# Designing a nanobody against a Bacteroidota glyoxalase

The target is a glyoxalase from Bacteroidota, and the sequence used here may be just one domain of it. The site spans several strands, the loops around them and a stretch of helix. The binder is a 121-residue nanobody (VHH). All structures and binding outcomes here are computational predictions, not measurements.

Target sequence: MKVQIWANLGVKDVAKTKAFYTQLGITKNSGHESNDLTSFIFGDEGFVIHFFKDEQLKQAMKSDLADLTKGNEVIFTISAETEAEVNEWATKVEAAGGTVFDPPKAFQGMYGCAFADPDGHKFNILKWK

Starting nanobody: QVQLQESGGGLVQAGGSLRLSCAASRSISVFFATNWYRQPPGMQRELVATIFNIGILSYADSVKGRFTISRDRARNTVYLQMNSLKPEDTGVYYCNAEEMLPKPGDWSYYWGQGTQVTVSS

A model of the two together, with the target as the first chain:
Amino acid sequence: MKVQIWANLGVKDVAKTKAFYTQLGITKNSGHESNDLTSFIFGDEGFVIHFFKDEQLKQAMKSDLADLTKGNEVIFTISAETEAEVNEWATKVEAAGGTVFDPPKAFQGMYGCAFADPDGHKFNILKWK
Amino acid sequence: QVQLQESGGGLVQAGGSLRLSCAASRSISVFFATNWYRQPPGMQRELVATIFNIGILSYADSVKGRFTISRDRARNTVYLQMNSLKPEDTGVYYCNAEEMLPKPGDWSYYWGQGTQVTVSS
Repeated sequence: MKVQIWANLGVKDVAKTKAFYTQLGITKNSGHESNDLTSFIFGDEGFVIHFFKDEQLKQAMKSDLADLTKGNEVIFTISAETEAEVNEWATKVEAAGGTVFDPPKAFQGMYGCAFADPDGHKFNILKWK
Repeated sequence: QVQLQESGGGLVQAGGSLRLSCAASRSISVFFATNWYRQPPGMQRELVATIFNIGILSYADSVKGRFTISRDRARNTVYLQMNSLKPEDTGVYYCNAEEMLPKPGDWSYYWGQGTQVTVSS
């Protein structure tokens, strides 16, 4: 059996999370259907992120969850092949109700942007080479 | 293949208790989620409780505080303890398991045949 890794993140409103990532065009991981979980598949390698309602995720963490209004420990990087793809990501995020907190720009041989989902989970989109 | 076998249903007076069991023919540790559904007479099947493999428990609002889902990995069995039963809890209770396959987005689903629970006034 191959060893796999995936992420579990906490959200306040599963339906809102589902709408956001669906509107971004990210593939739904349609294995489980409930009001307490939505799941999506990121990238060509199929990285899964499960979005559990905060109360549910807290059970597994056996502690309080991080307060994302005060800071983040994790940023997820998604690669892009072209600058146009980076720009398209930023446009789609704004339209879907996310926050582009670092607009598309060139820097040090790269082109990228950064955004937060409705709960404050952070991503950046990077094109290099 | 996975087979799921429910047991523990029956006739009980309102306010009483029942414990349902769902025995799996393979290790329950491979399931992403194990669910109890119920189908009341003349109604659609509805989700009652879920246990996720990472230990998260989830309940329908109508059963919170009265029903408890649990598992025994050594016996490959998931349980539904049903307390303070009401006539509206009457229905066929189904065990369901969800297995996330190695290819992302691929799932297998397994269903038991159901066990009847009847709660009389």

Numbering runs sequentially along each chain, with no antibody scheme. Watch the chains, because both have an F52 at the outset.

In the starting model, the binder's F32 in CDR1 rests on target L37 and H50. CDR2 spreads across target H32, D36, L37 and F52 and the helix carrying Q56, Q59 and A60. CDR3 reaches target Q4, W6, G46 and the loop from N29 to H32. Each round mutates the current lead, meaning the best design so far, which at first is the starting nanobody.

## Round 1: G55A

The G55A change seems to do next to nothing for predicted binding. This CDR2 position only grazes target Q59, whether it holds glycine or alanine. The binder's neighbouring I56 picks up a contact with that glutamine, to no clear benefit. The added methyl group probably has too little to press against. The lead keeps G55.

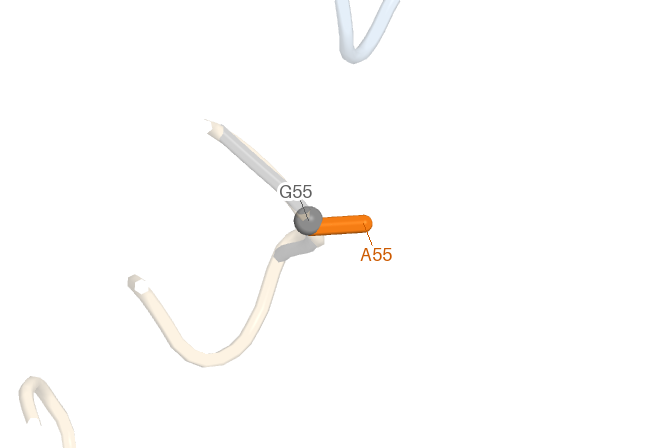
Close-up of G55A, with no target residue near enough to draw; close-ups show the old side chain in gray, the new one in orange and target residues in blue. In every panel, a dashed line is a polar contact in that particular model; the text follows the consensus of the predictions, so the two can differ.

## Round 2: I54E

The short version for I54E: binding is predicted to be worse. The binder's I54, in CDR2, sits against target F52 and A60, and with glutamate the complex can't be modelled with confidence. Those partners are nonpolar, so a plausible explanation is that they suit isoleucine but offer a carboxylate nothing in return for shedding its water. I54 stays.

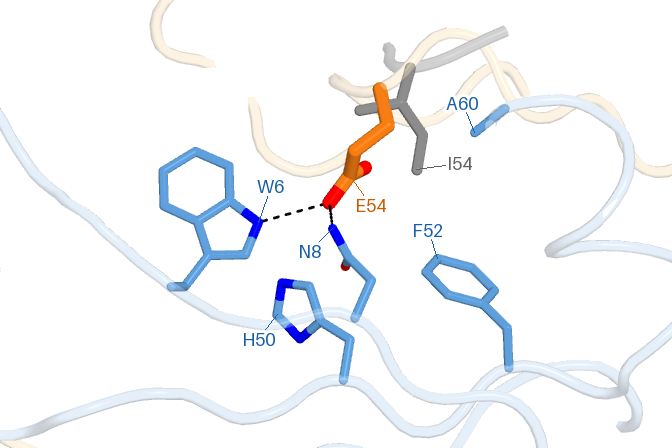
I54E with target W6, N8, H50, F52 and A60.

## Round 3: F52Y

The F52Y mutant is expected to bind the target more tightly than the current lead. The binder's phenylalanine, in CDR2, lies against target H32, L37 and F52. Tyrosine keeps that packing and adds hydrogen bonds to target H32 and S34, while binder I56 gains contact with target Q59.

This patch has both greasy and polar parts, and tyrosine probably suits it by serving one with its ring and the other with its hydroxyl. F52Y is carried forward.

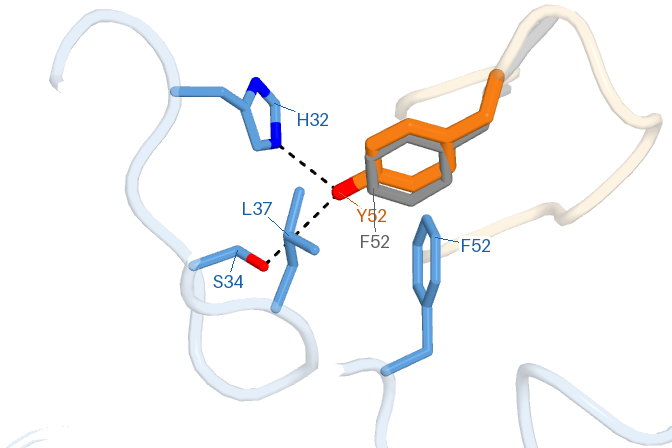
Binder F52Y with target H32, S34, L37 and F52.

## Round 4: F32I

Against the target, the F32I variant is predicted to perform far worse than the current lead. The binder's F32, in CDR1, now nestles against target H32, L37 and H50. The isoleucine version yields no reliable placement. Being hydrophobic is apparently not enough: a short, branched side chain may be unable to cover a leucine and the flanking histidines as a flat ring does. The lead keeps F32.

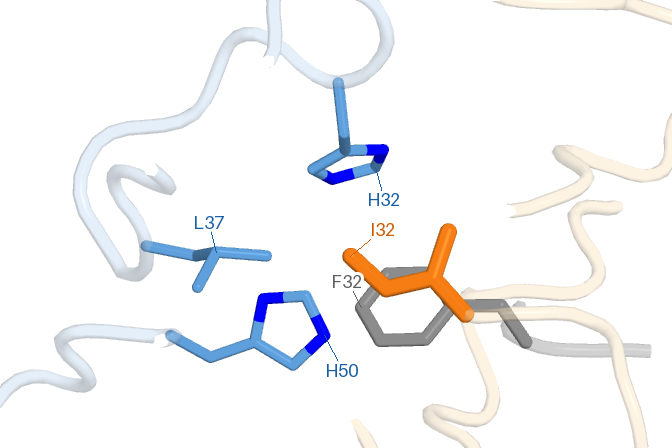
Binder F32I with target H32, L37 and H50.

## Round 5: F32Y

The F32Y change seems to hurt predicted binding badly. Tyrosine retains the ring that meets target H32, L37 and H50, yet the model again fails to settle on a binding mode. With no dependable structure, the cause is a guess, but the hydroxyl may lack room or a hydrogen-bonding partner. The same swap that helped at binder position 52 doesn't transfer here, and F32 stays.

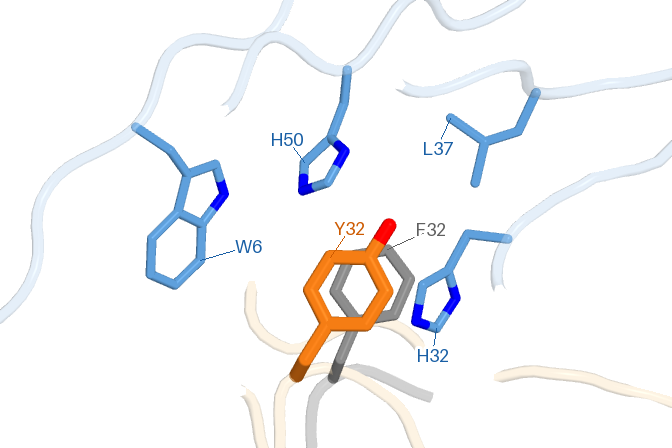
Binder F32Y with target W6, H32, L37 and H50.

## Round 6: S58G and Y109H

The short version for S58G plus Y109H: better predicted binding. In CDR2, binder S58 gives up its hydrogen bond to target D36, and the glycine only skims target D36 and Q56. However, binder Y52 now packs against that aspartate and hydrogen-bonds to it, and the backbone of binder L57 gains a hydrogen bond to target Q56.

In CDR3, binder H109 rests on target G31 as the tyrosine did, and also hydrogen-bonds to its backbone. Glycine may let CDR2 settle closer, or histidine may fit the target loop better. Neither mutation is tested alone, so the credit can't be assigned. Both go into the lead.

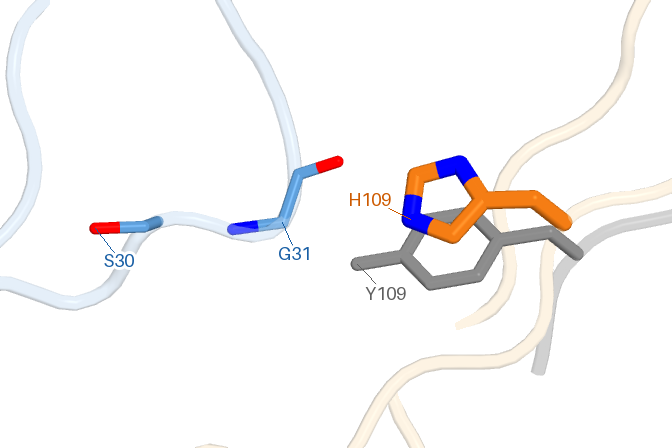
Y109H with target S30 and G31.

## Round 7: E98D

The E98D mutant is expected to bind the target more strongly than the current lead. The binder's E98, in CDR3, both hydrogen-bonds to target H32 and packs against it. Aspartate, one methylene shorter, keeps only the hydrogen bond. Binder A33 and W107 now touch that histidine, while binder H109 loses its hydrogen bond to the target G31 backbone.

My reading is that the shorter acid still holds the histidine while letting other side chains close in around it. E98D is carried forward.

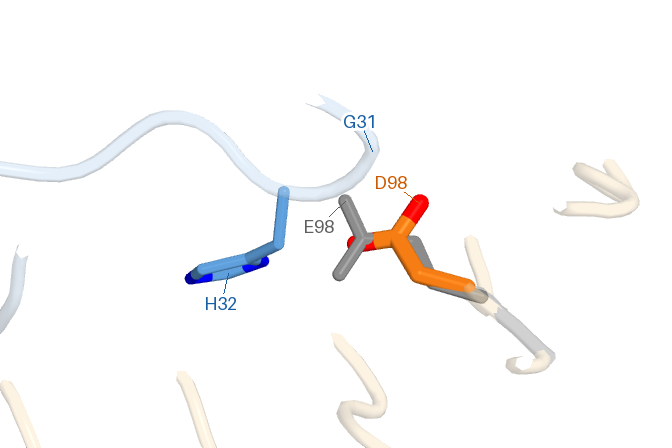
E98D with target G31 and H32.

## Round 8: W107F

Against the target, the W107F variant is computed to perform much worse than the current lead. The binder's W107, in CDR3, lies along target N29, G31 and H32 and hydrogen-bonds to N29. Phenylalanine still touches target N29 and G31, but loses the hydrogen bond and the histidine contact. Binder M100 also loses a contact it has in the lead, with target H50.

Tryptophan probably fits because its broad indole spans the loop and carries an NH donor. Phenylalanine is smaller and has no donor. W107 stays.

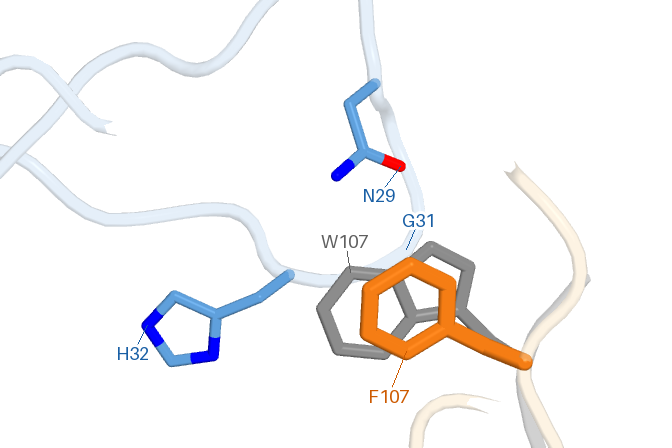
W107F with target N29, G31 and H32.

## Round 9: Y52G

The Y52G change seems to do major damage to predicted binding. By now binder Y52 hydrogen-bonds to target H32, S34 and D36 and packs against target H32, D36, L37 and F52. Glycine removes the whole side chain, and no convincing complex emerges. It presumably leaves a hole in the interface and may loosen CDR2 as well. The lead keeps Y52.

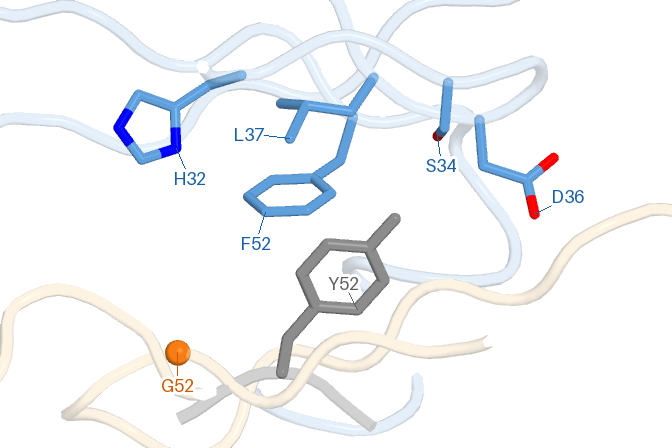
Binder Y52G with target H32, S34, D36, L37 and F52.

## Round 10: P104L

The short version for P104L: binding is predicted to be weaker. The binder's P104, in CDR3, sits on target G46. Leucine keeps that contact and also reaches target Q4 and V48, although binder M100 comes away from target H50.

The contacts alone don't explain the drop. Proline restricts the backbone, so it may hold CDR3 in a shape that is worth more than the extra packing. P104 stays.

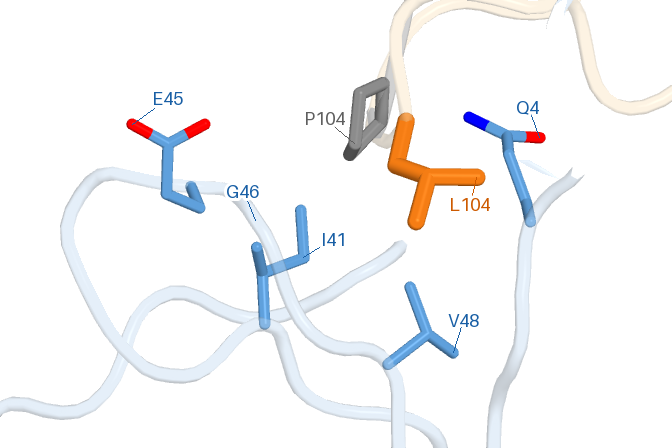
P104L with target Q4, I41, E45, G46 and V48.

## Round 11: F32D

The F32D mutant is expected to bind the target far more weakly than the current lead. Aspartate at this CDR1 position makes a hydrogen bond to target H50, but the ring's packing against target H32, L37 and H50 is gone. Binder M100 also loses target H50, and binder W107 loses target H32.

A new polar bond is evidently poor compensation. Taken with the isoleucine and tyrosine results, this suggests a spot that needs a flat, wholly nonpolar ring. F32 stays.

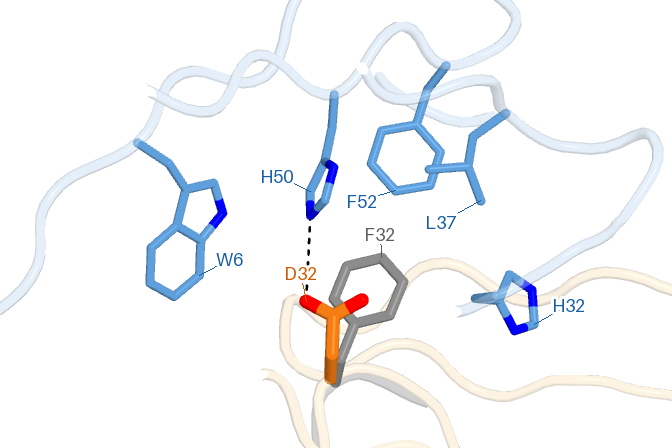
Binder F32D with target W6, H32, L37, H50 and F52.

## Round 12: K103S and W107L

Against the target, the K103S plus W107L variant is predicted to perform far worse than the current lead. Both positions are in CDR3, where binder K103 only brushes target Q4 and W107 covers target N29, G31 and H32. The double mutant has no trustworthy modelled position.

Leucine lacks both the indole's breadth and its donor, so round 8 makes W107L the natural suspect, but a contribution from K103S can't be excluded. Neither is kept.

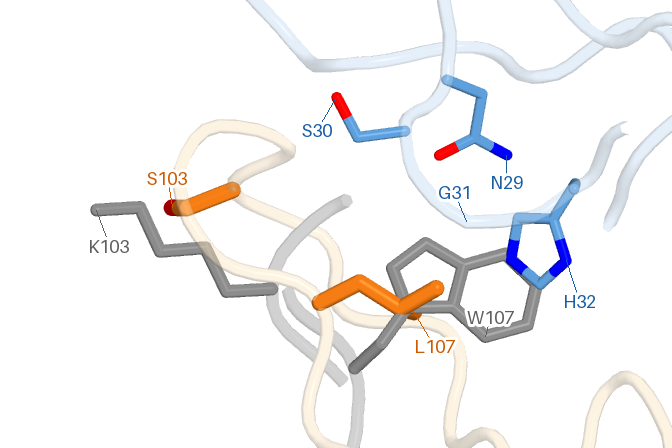
W107L and K103S with target N29, S30, G31 and H32.

## Round 13: Y52H and D98L

Together, Y52H and D98L seem to hurt predicted binding severely. In the lead, binder Y52 in CDR2 and D98 in CDR3 both hydrogen-bond to target H32. With both replaced, the nanobody can't be placed with confidence.

Histidine is shorter than tyrosine and may fall short of target S34 and D36, while leucine's side chain can't hydrogen-bond at all. Either mutation or both could be responsible, and both are dropped.

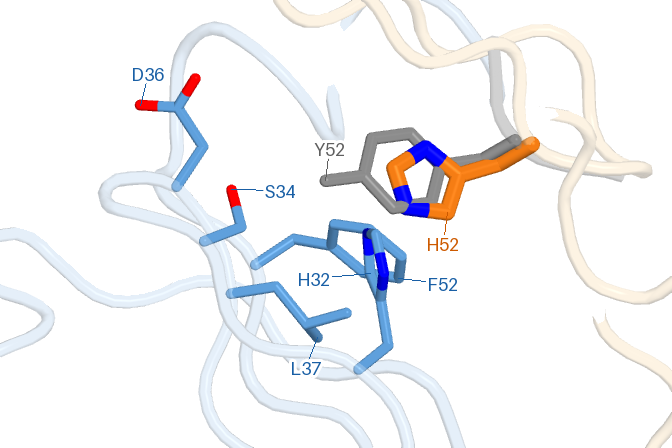
Binder Y52H with target H32, S34, D36, L37 and F52.

## Round 14: W107Q

The short version for W107Q: much worse predicted binding. Glutamine at this CDR3 position could in principle donate a hydrogen bond to target N29, but it has no ring to lay over target G31 and H32, and the modelled arrangement is uncertain. Phenylalanine offers a ring without a donor and glutamine a donor without a ring, so the loop appears to want tryptophan's combination. W107 stays.

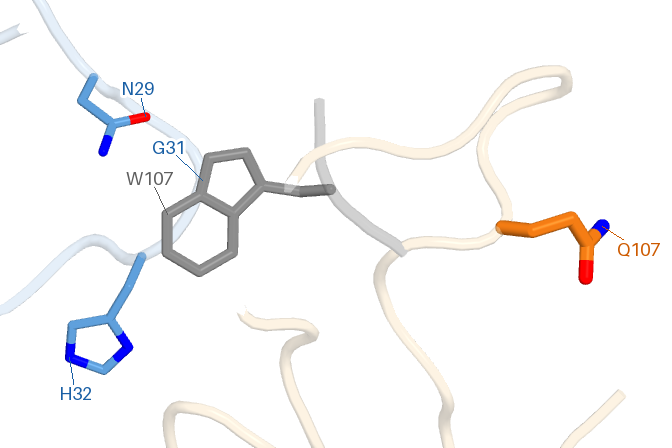
W107Q laid onto the earlier design's pose, with target N29, G31 and H32.

## Round 15: Y52F

The Y52F mutant is predicted to bind the target less tightly than the current lead. Restoring phenylalanine in CDR2 preserves the packing against target H32, D36, L37 and F52, but removes the hydrogen bonds to target H32, S34 and D36. Binder W107 also loses touch with target H32.

Only the hydroxyl differs, so this supports round 3 in a new background. The penalty is milder than for glycine, suggesting that the ring provides the foundation and the hydroxyl adds to it. Y52 stays.

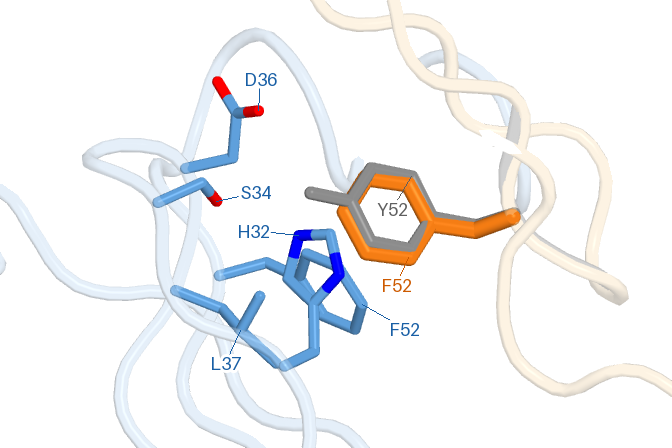
Binder Y52F with target H32, S34, D36, L37 and F52.

## The final design

The best design overall comes from round 7 and carries F52Y, S58G, E98D and Y109H. It is predicted to bind far better than the starting nanobody, and its interface is modelled with confidence.

Final nanobody: QVQLQESGGGLVQAGGSLRLSCAASRSISVFFATNWYRQPPGMQRELVATIYNIGILGYADSVKGRFTISRDRARNTVYLQMNSLKPEDTGVYYCNADEMLPKPGDWSHYWGQGTQVTVSS

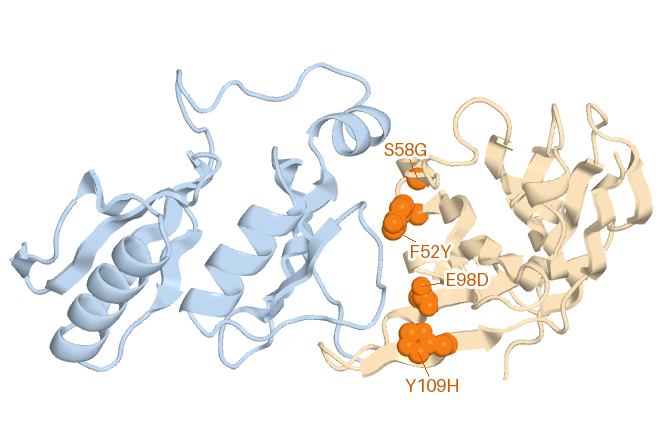
The final complex, with the target in pale blue, the binder in pale orange and side chains that differ from the start as orange spheres.

## What this target wants from a binder

The predictions favor surrounding target H32 with three aromatic side chains and a short acid. At binder position 32, they favor phenylalanine, which also covers target L37 and H50. At binder 52, they favor tyrosine, with its ring on target L37 and F52 and its hydroxyl among target H32, S34 and D36. At binder 107, they favor tryptophan, lying along the target loop and hydrogen-bonding to its N29. At binder 98, they put aspartate ahead of glutamate as the histidine's partner.

Further out, the models prefer nonpolar isoleucine to glutamate at binder 54, beside target A60, and proline to leucine at binder 104. Binder G58 and H109 are supported only as a pair, and binder 55 takes glycine or alanine about equally well.

The predictions argue against shrinking the aromatic anchors, adding a hydroxyl at binder 32, or putting an acid at binder 32 or 54. They also warn against judging a mutation by its new contacts alone, since both F32D and P104L gain some and are still predicted to bind worse.